# A minibinder against a Haloarchaeobius pyridoxamine 5'-phosphate oxidase family protein

The starting design was an 84-residue minibinder that laid two helices across the strands of its target, a pyridoxamine 5'-phosphate oxidase family protein from Haloarchaeobius. All structures and binding effects described here are computed predictions, not experimental findings.

Target sequence: MEHVEYVYTFGMEPDEVERRLTEQGHGTLALADEGDAYAIPISYHYDAEDERILVRLAEHEGSDKMHYAETTTTATLVLYGSPESDESWSIVVRGGLTPADDLTDAEINELYQPIRVFGEDVAELEPTFWALHPDEITGRRTGDVGEE

Starting binder: GFSVDDAHDYLLNFLKRSGNGRAILALTFFLAALLTFEANGDPVDADTIKIDFDDENFPYFDDGFDDPLTEEEVKAEIERFLRR

Predicted structure:
Amino acid sequence: MEHVEYVYTFGMEPDEVERRLTEQGHGTLALADEGDAYAIPISYHYDAEDERILVRLAEHEGSDKMHYAETTTTATLVLYGSPESDESWSIVVRGGLTPADDLTDAEINELYQPIRVFGEDVAELEPTFWALHPDEITGRRTGDVGEE
Amino acid sequence: GFSVDDAHDYLLNFLKRSGNGRAILALTFFLAALLTFEANGDPVDADTIKIDFDDENFPYFDDGFDDPLTEEEVKAEIERFLRR
């Protein structure tokens, strides 16, 4: 059995969760269909007022992501940060995922940053937008021993 | 079962031990899949986790990554984690 140093973790304050979720803009989205899972890095936009996370999923040949997006009962978004200042943090969001067609131009523009398309014409991509509706948002962080 | 608190603890403790961005990303895929299976009541099997290297959604690298992981590398990291 490996020796593992234990790191104390603490619940993030709600204001910190909202700030990190707002500022990060990317994470890992996991979807599932009856015992199969599909995980993908994504860009997102957190809309705190409407309590949803907007995601762009680009369809390309050979991609199964739309199938999993349509079939998953719960989607999970995981993000983390390890800033140079020594405190690491993680946020987990779980909720339902539904197609979205009510994005503003600003929201659409934000989700197209940063686009990298190797060997493909961007005009030929047919993105779809989805909204993750959080049922649960949790955040934890590290701290020094004895921190309150 | 595997809880959200478990996922946070695993990830934060792994971040403490590792400066390898590939390994951290592989762990993050694994933990996200585990949580999704738990929410759906499905059994976990690493061979049922499919990773999409859609670099359109993948942000250009910060200081933590040299190159994106290949599918083989992600699977290898997951298998290493499961053996622990």

Binder helix 1 rested on the target around S90 and R140, while helix 2 covered target T28, V78 and Y80. Binder K50 and D52 paired their backbone with the target strand at A37 and A39. Each mutant was made from, and compared with, the best design so far, called the reference.

## L11F/L35I

Binder L11, in helix 1, lay against target Y80, and L35, in helix 2, touched target T76, V92 and R94. Replacing both was predicted to be tolerated, without gain, so the reference stood. F11 also reached target S90, while I35 kept its neighbours but lost a backbone hydrogen bond to R94. Both sites seemed to accept other hydrophobic shapes.

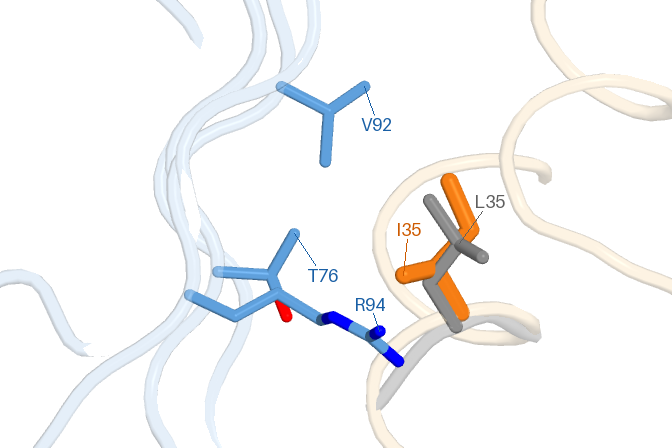
Binder L35I beside target T76, V92 and R94, with the old side chain gray, the new one orange and target residues blue. Each close-up shows one of several predicted models, with close polar atoms joined by dashes; only those that persist from model to model count as bonds in the text.

## T48K/Y60E

Binder loop residue T48 hydrogen-bonded to the backbone of target G35 and A37; Y60, in helix 3, had no lasting target contact. Predicted affinity was higher, and this mutant became the reference. K48 kept the A37 bond and lay against target D36, while E60 stayed off the interface. Lysine beside aspartate may be favorable, but neither mutation was tested alone.

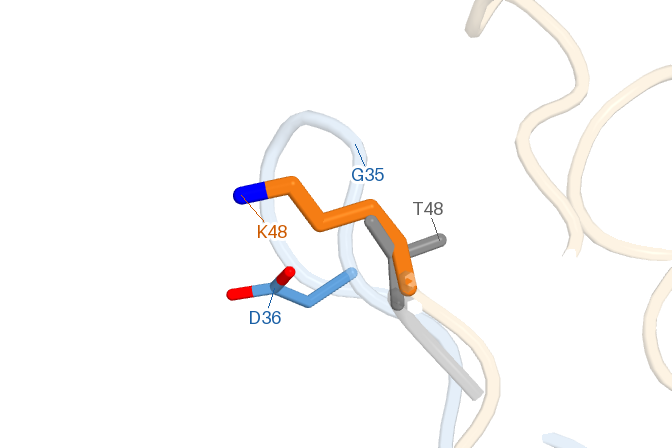
Binder T48K beside target G35 and D36.

## A32F

Binder A32, in helix 2, rested its methyl group on target V78. Phenylalanine was predicted to be severely damaging and was dropped. The ring reached target T76, V78 and V92, while binder L35 lost T76 and V92, suggesting that the added bulk displaced a useful neighbour.

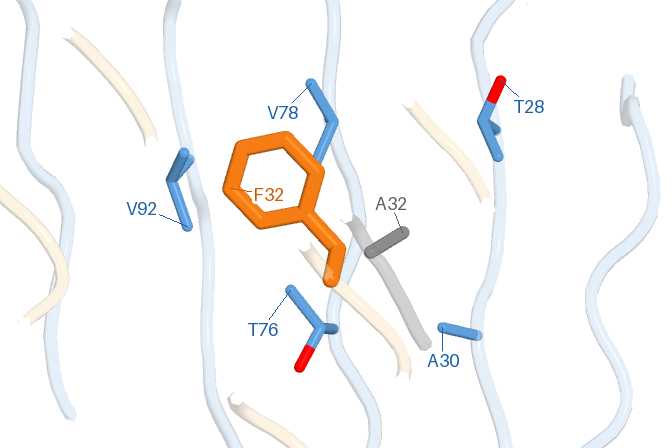
Binder A32F among target T76, V78 and V92.

## F29D/A32S/D42Q

In helix 2, binder F29 covered target T28 and A39 through P41, and A32 met target V78; loop residue D42 touched target E34 and G35. The combination was predicted to be harmless but no advance, and was not kept. D29 lost target A39 and I40 but hydrogen-bonded to target T28, perhaps in compensation. The small S32 retained V78, and Q42 preserved a bond to the G35 backbone.

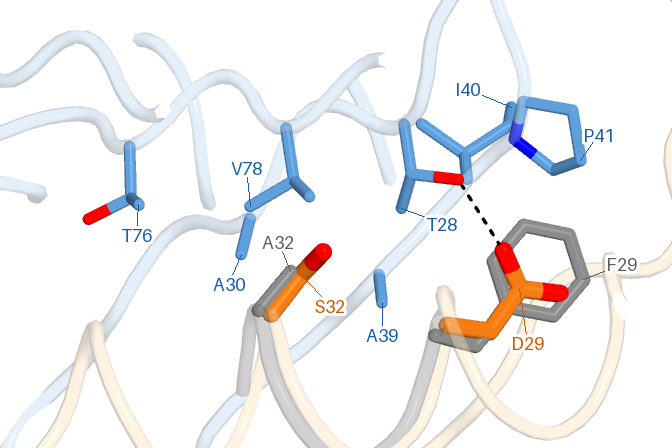
Binder F29D/A32S near target T28, P41 and V78.

## N57D

Binder loop residue N57 hydrogen-bonded to target R56. With aspartate, predicted affinity was essentially unchanged, and the reference stayed. A salt bridge to R56 formed, but the cost of stripping water from the charges may have cancelled its benefit.

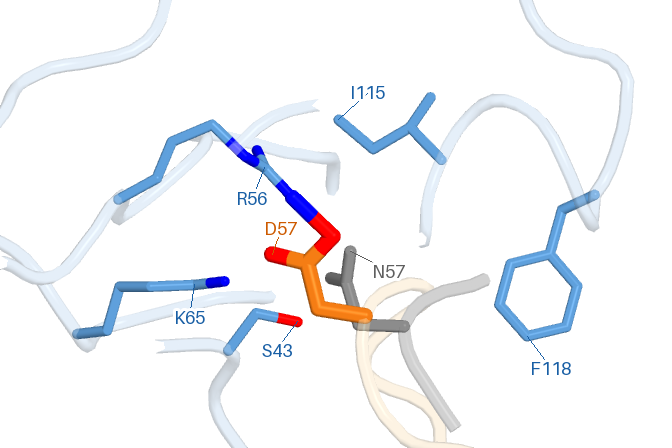
Binder N57D near target S43, R56 and K65.

## N40D

At the end of helix 2, binder N40 hydrogen-bonded to target T73 and T74. The mutation was expected neither to help nor to hurt, and was left behind. D40, whose side chain cannot normally donate hydrogen bonds, bonded only to T74. New salt bridges elsewhere, to target D64 and K65, may have balanced the loss.

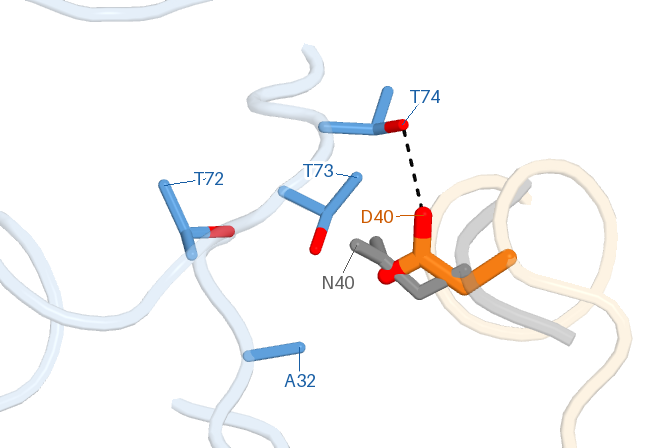
Binder N40D beside target T73 and T74.

## L11E/A32R/L35A

Binder L11, A32 and L35 made nonpolar contacts with target Y80, V78 and V92, respectively. This mutant was predicted to be highly harmful and was discarded. It could not be placed reliably on the target, so its contacts were unknown. Adding charges to a hydrophobic face while trimming a leucine plausibly disrupted the fit.

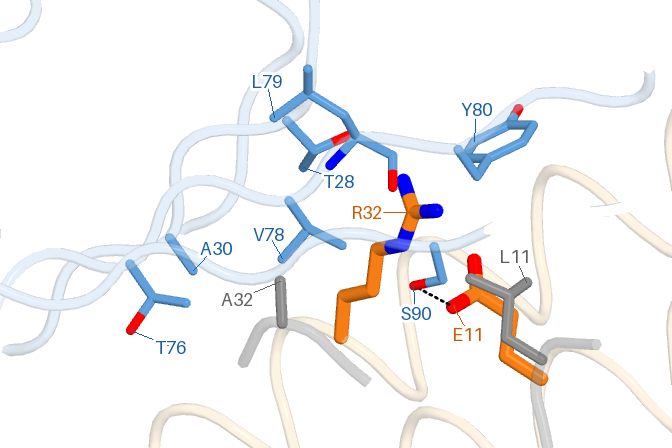
Binder L11E/A32R with target V78, Y80 and S90.

## L35Q/A39H/R80N

In helix 2, binder L35 touched target T76, V92 and R94, and A39 touched target T74; R80, in helix 4, made no persistent contact. Predicted affinity fell, leaving the reference in place. Q35 retained only T76, although H39 added R94. Losing leucine's hydrophobic cover of V92 was a likely cause, though not an isolated one.

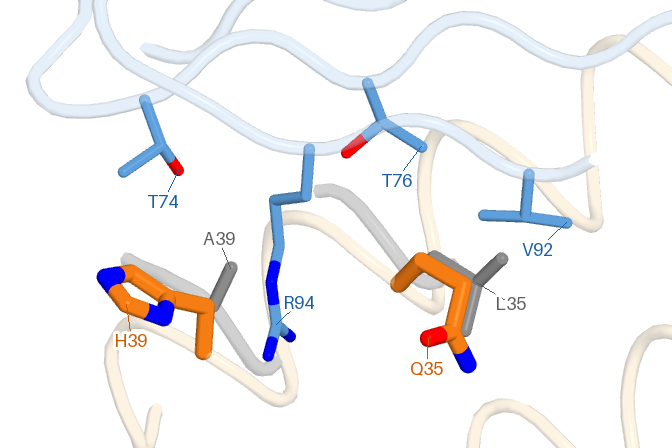
Binder L35Q/A39H near target T74, T76, V92 and R94.

## G21E/F29M/I49V

Binder G21, in helix 2, had no stable target partner, F29 covered target T28 and A39 through P41, and strand residue I49 grazed target A37. Together the mutations were predicted to be advantageous, giving a new reference. M29 kept the ring's partners, E21 brushed target Y80, and V49 remained marginal. Flexible methionine might fit more easily, and glutamate favors a helix more than glycine does, but the contacts singled out no cause.

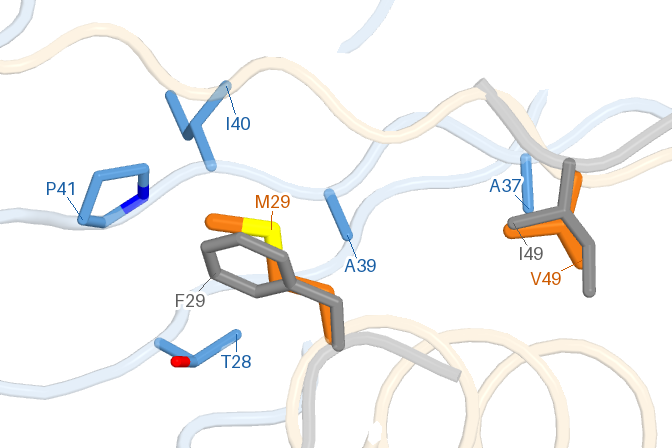
Binder F29M/I49V near target T28, A37, A39, I40 and P41.

## K16M/A32V

Binder K16, in helix 1, leaned on target V7, and A32 on target V78. The pair was expected to hurt and was not adopted. Both side chains gained partners, including target D86 and E87 for M16, and target T28, A30 and T76 for V32. However, binder T28 lost target T28 and binder M29 lost target P41, as though branched valine had wedged helix 2 outward. M16 may also have contributed.

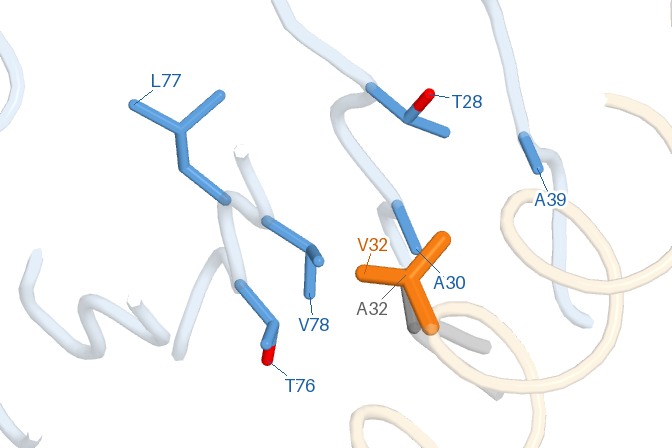
Binder A32V among target T28, A30, T76 and V78.

## N57D in the M29 background

In the current reference, binder N57 touched target I42 and hydrogen-bonded to target R56. Aspartate was again predicted to be neutral and was not retained. It formed the R56 salt bridge but lost I42, apparently an even trade.

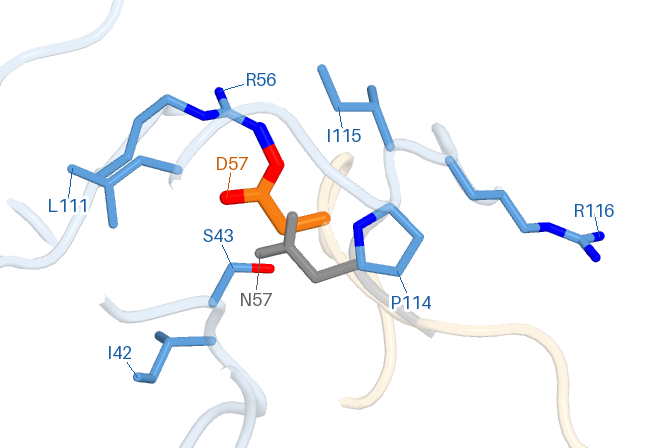
Binder N57D near target I42, R56 and I115.

## K48I

Binder K48 shared a backbone hydrogen bond with target A37, just ahead of the binder's strand. Predicted affinity was lower with isoleucine, so lysine stayed. I48 only skimmed target G35, and the A37 bond vanished along with that between binder D52 and target A39. The mutation probably disturbed the strand pairing.

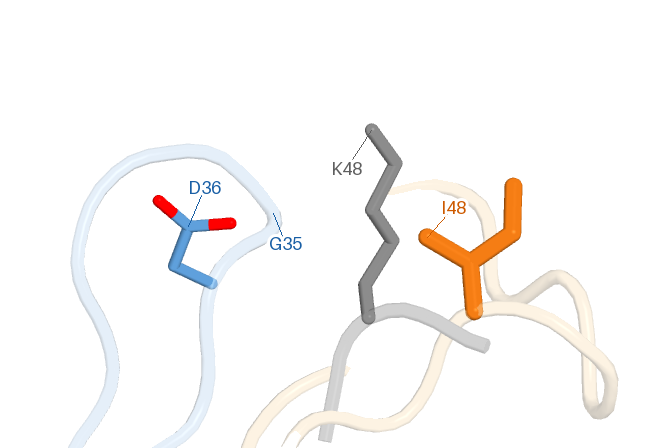
Binder K48I beside target G35 and D36.

## L12M/E38L/I51F

Binder L12, in helix 1, sat among target T9, S88 through S90, R140 and R141. E38, in helix 2, formed a salt bridge with target R94, and I51 lightly met target A39. The mutant was predicted to be damaging and was set aside. M12 exchanged T9 and S88 for target T142, F51 stayed peripheral, and L38 lost the salt bridge, a plausible but unproven cause.

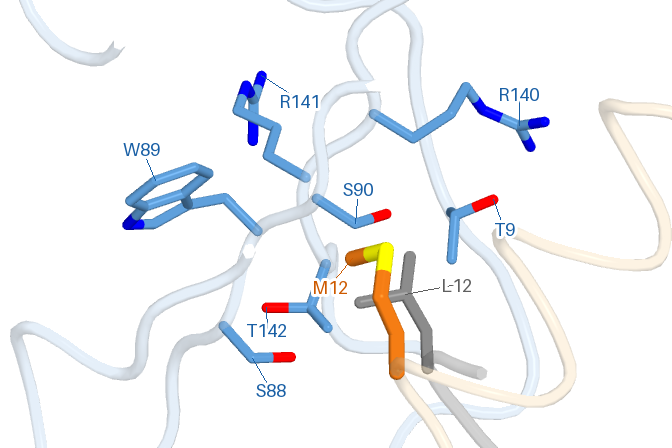
Binder L12M near target W89, S90, R140 and T142.

## E56Q

Binder loop residue E56 had only glancing contact with target R56, A58 and P114. Removing its charge was predicted to be harmless but no help, and the reference held. Q56 merely brushed target H60 and V122, consistent with a position that contributed little.

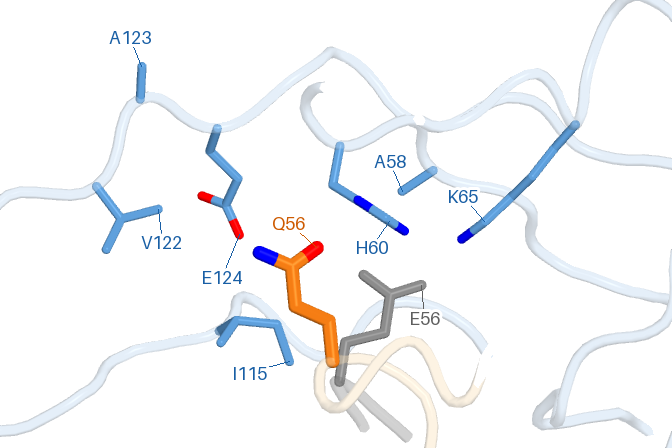
Binder E56Q near target A58, H60 and V122.

## H8Q

Binder H8, in helix 1, hydrogen-bonded to target S90 and T138 and lay across both their strands. Glutamine was predicted to be helpful, and this mutant became the reference. Q8 bonded to the backbone of both residues, though it no longer touched target I91 or G139. Its flexible amide may have offered better hydrogen-bond geometry, and new contacts from binder D5, D9 and L12 suggested a better-seated helix.

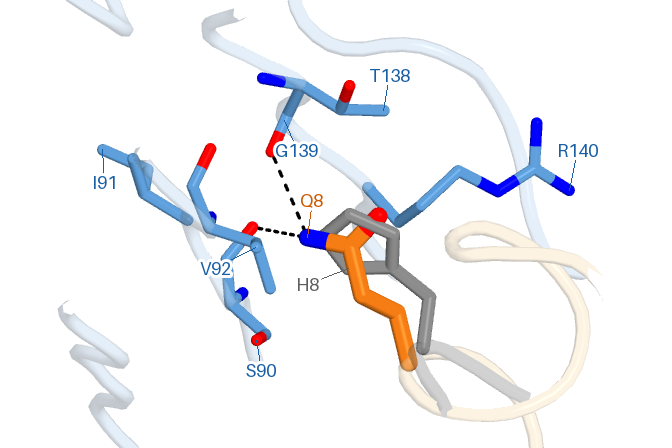
Binder H8Q among target S90, V92, T138 and R140.

## L12F

Binder L12 now lay against target S88 through S90 and R140 through T142. Phenylalanine was expected to hurt, so leucine remained. The ring added target T9, but binder D9 lost its hydrogen bond there and Q8 lost its packing against target T138. The larger residue probably crowded its neighbours.

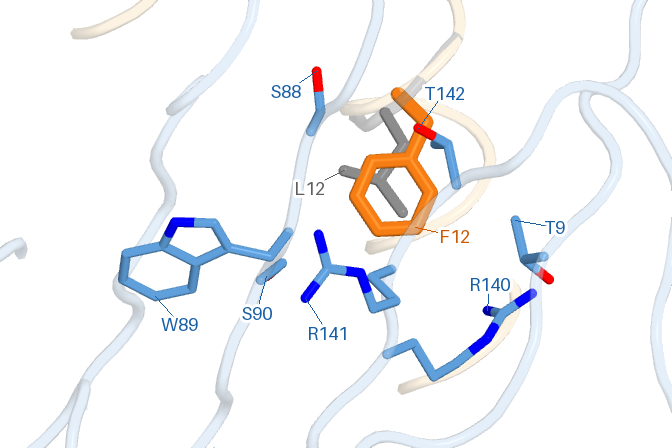
Binder L12F among target T9, W89, S90 and R140.

## What the predictions favor

The best design carried H8Q/G21E/F29M/T48K/I49V/Y60E. Its interface was modelled with confidence, and its predicted affinity was far higher than that of the starting design.

Final binder: GFSVDDAQDYLLNFLKRSGNERAILALTMFLAALLTFEANGDPVDADKVKIDFDDENFPEFDDGFDDPLTEEEVKAEIERFLRR

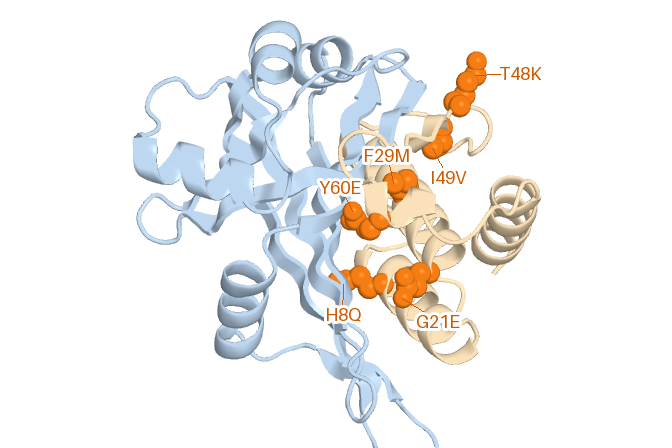
The final complex, with the target pale blue, the binder pale orange and side chains that differ from the start as orange spheres.

The predictions favor a largely hydrophobic binder face, with L11, L15 and I24 around target Y80, M29 beside target P41, and leucine or isoleucine at 35 over target V92. Binder position 32 should stay small: alanine fitted, and serine was tolerated in combination. Along target S90 and T138 through T142, the preferred residues are glutamine at 8, for hydrogen bonds to the target backbone, and leucine at 12. At the edges, the favored design keeps E38 against target R94 and pairs the backbone of K48, K50 and D52 with target A37 and A39.

The predictions disfavor aromatic bulk at binder positions 12 and 32 and isoleucine at 48. Less certainly, since those mutations came in groups, they argue against adding charge at 11 and 32 or losing hydrophobic bulk at 35. Charge changes at 40, 56 and 57 made little difference, and extra contacts did not pay when they displaced those of neighbouring residues.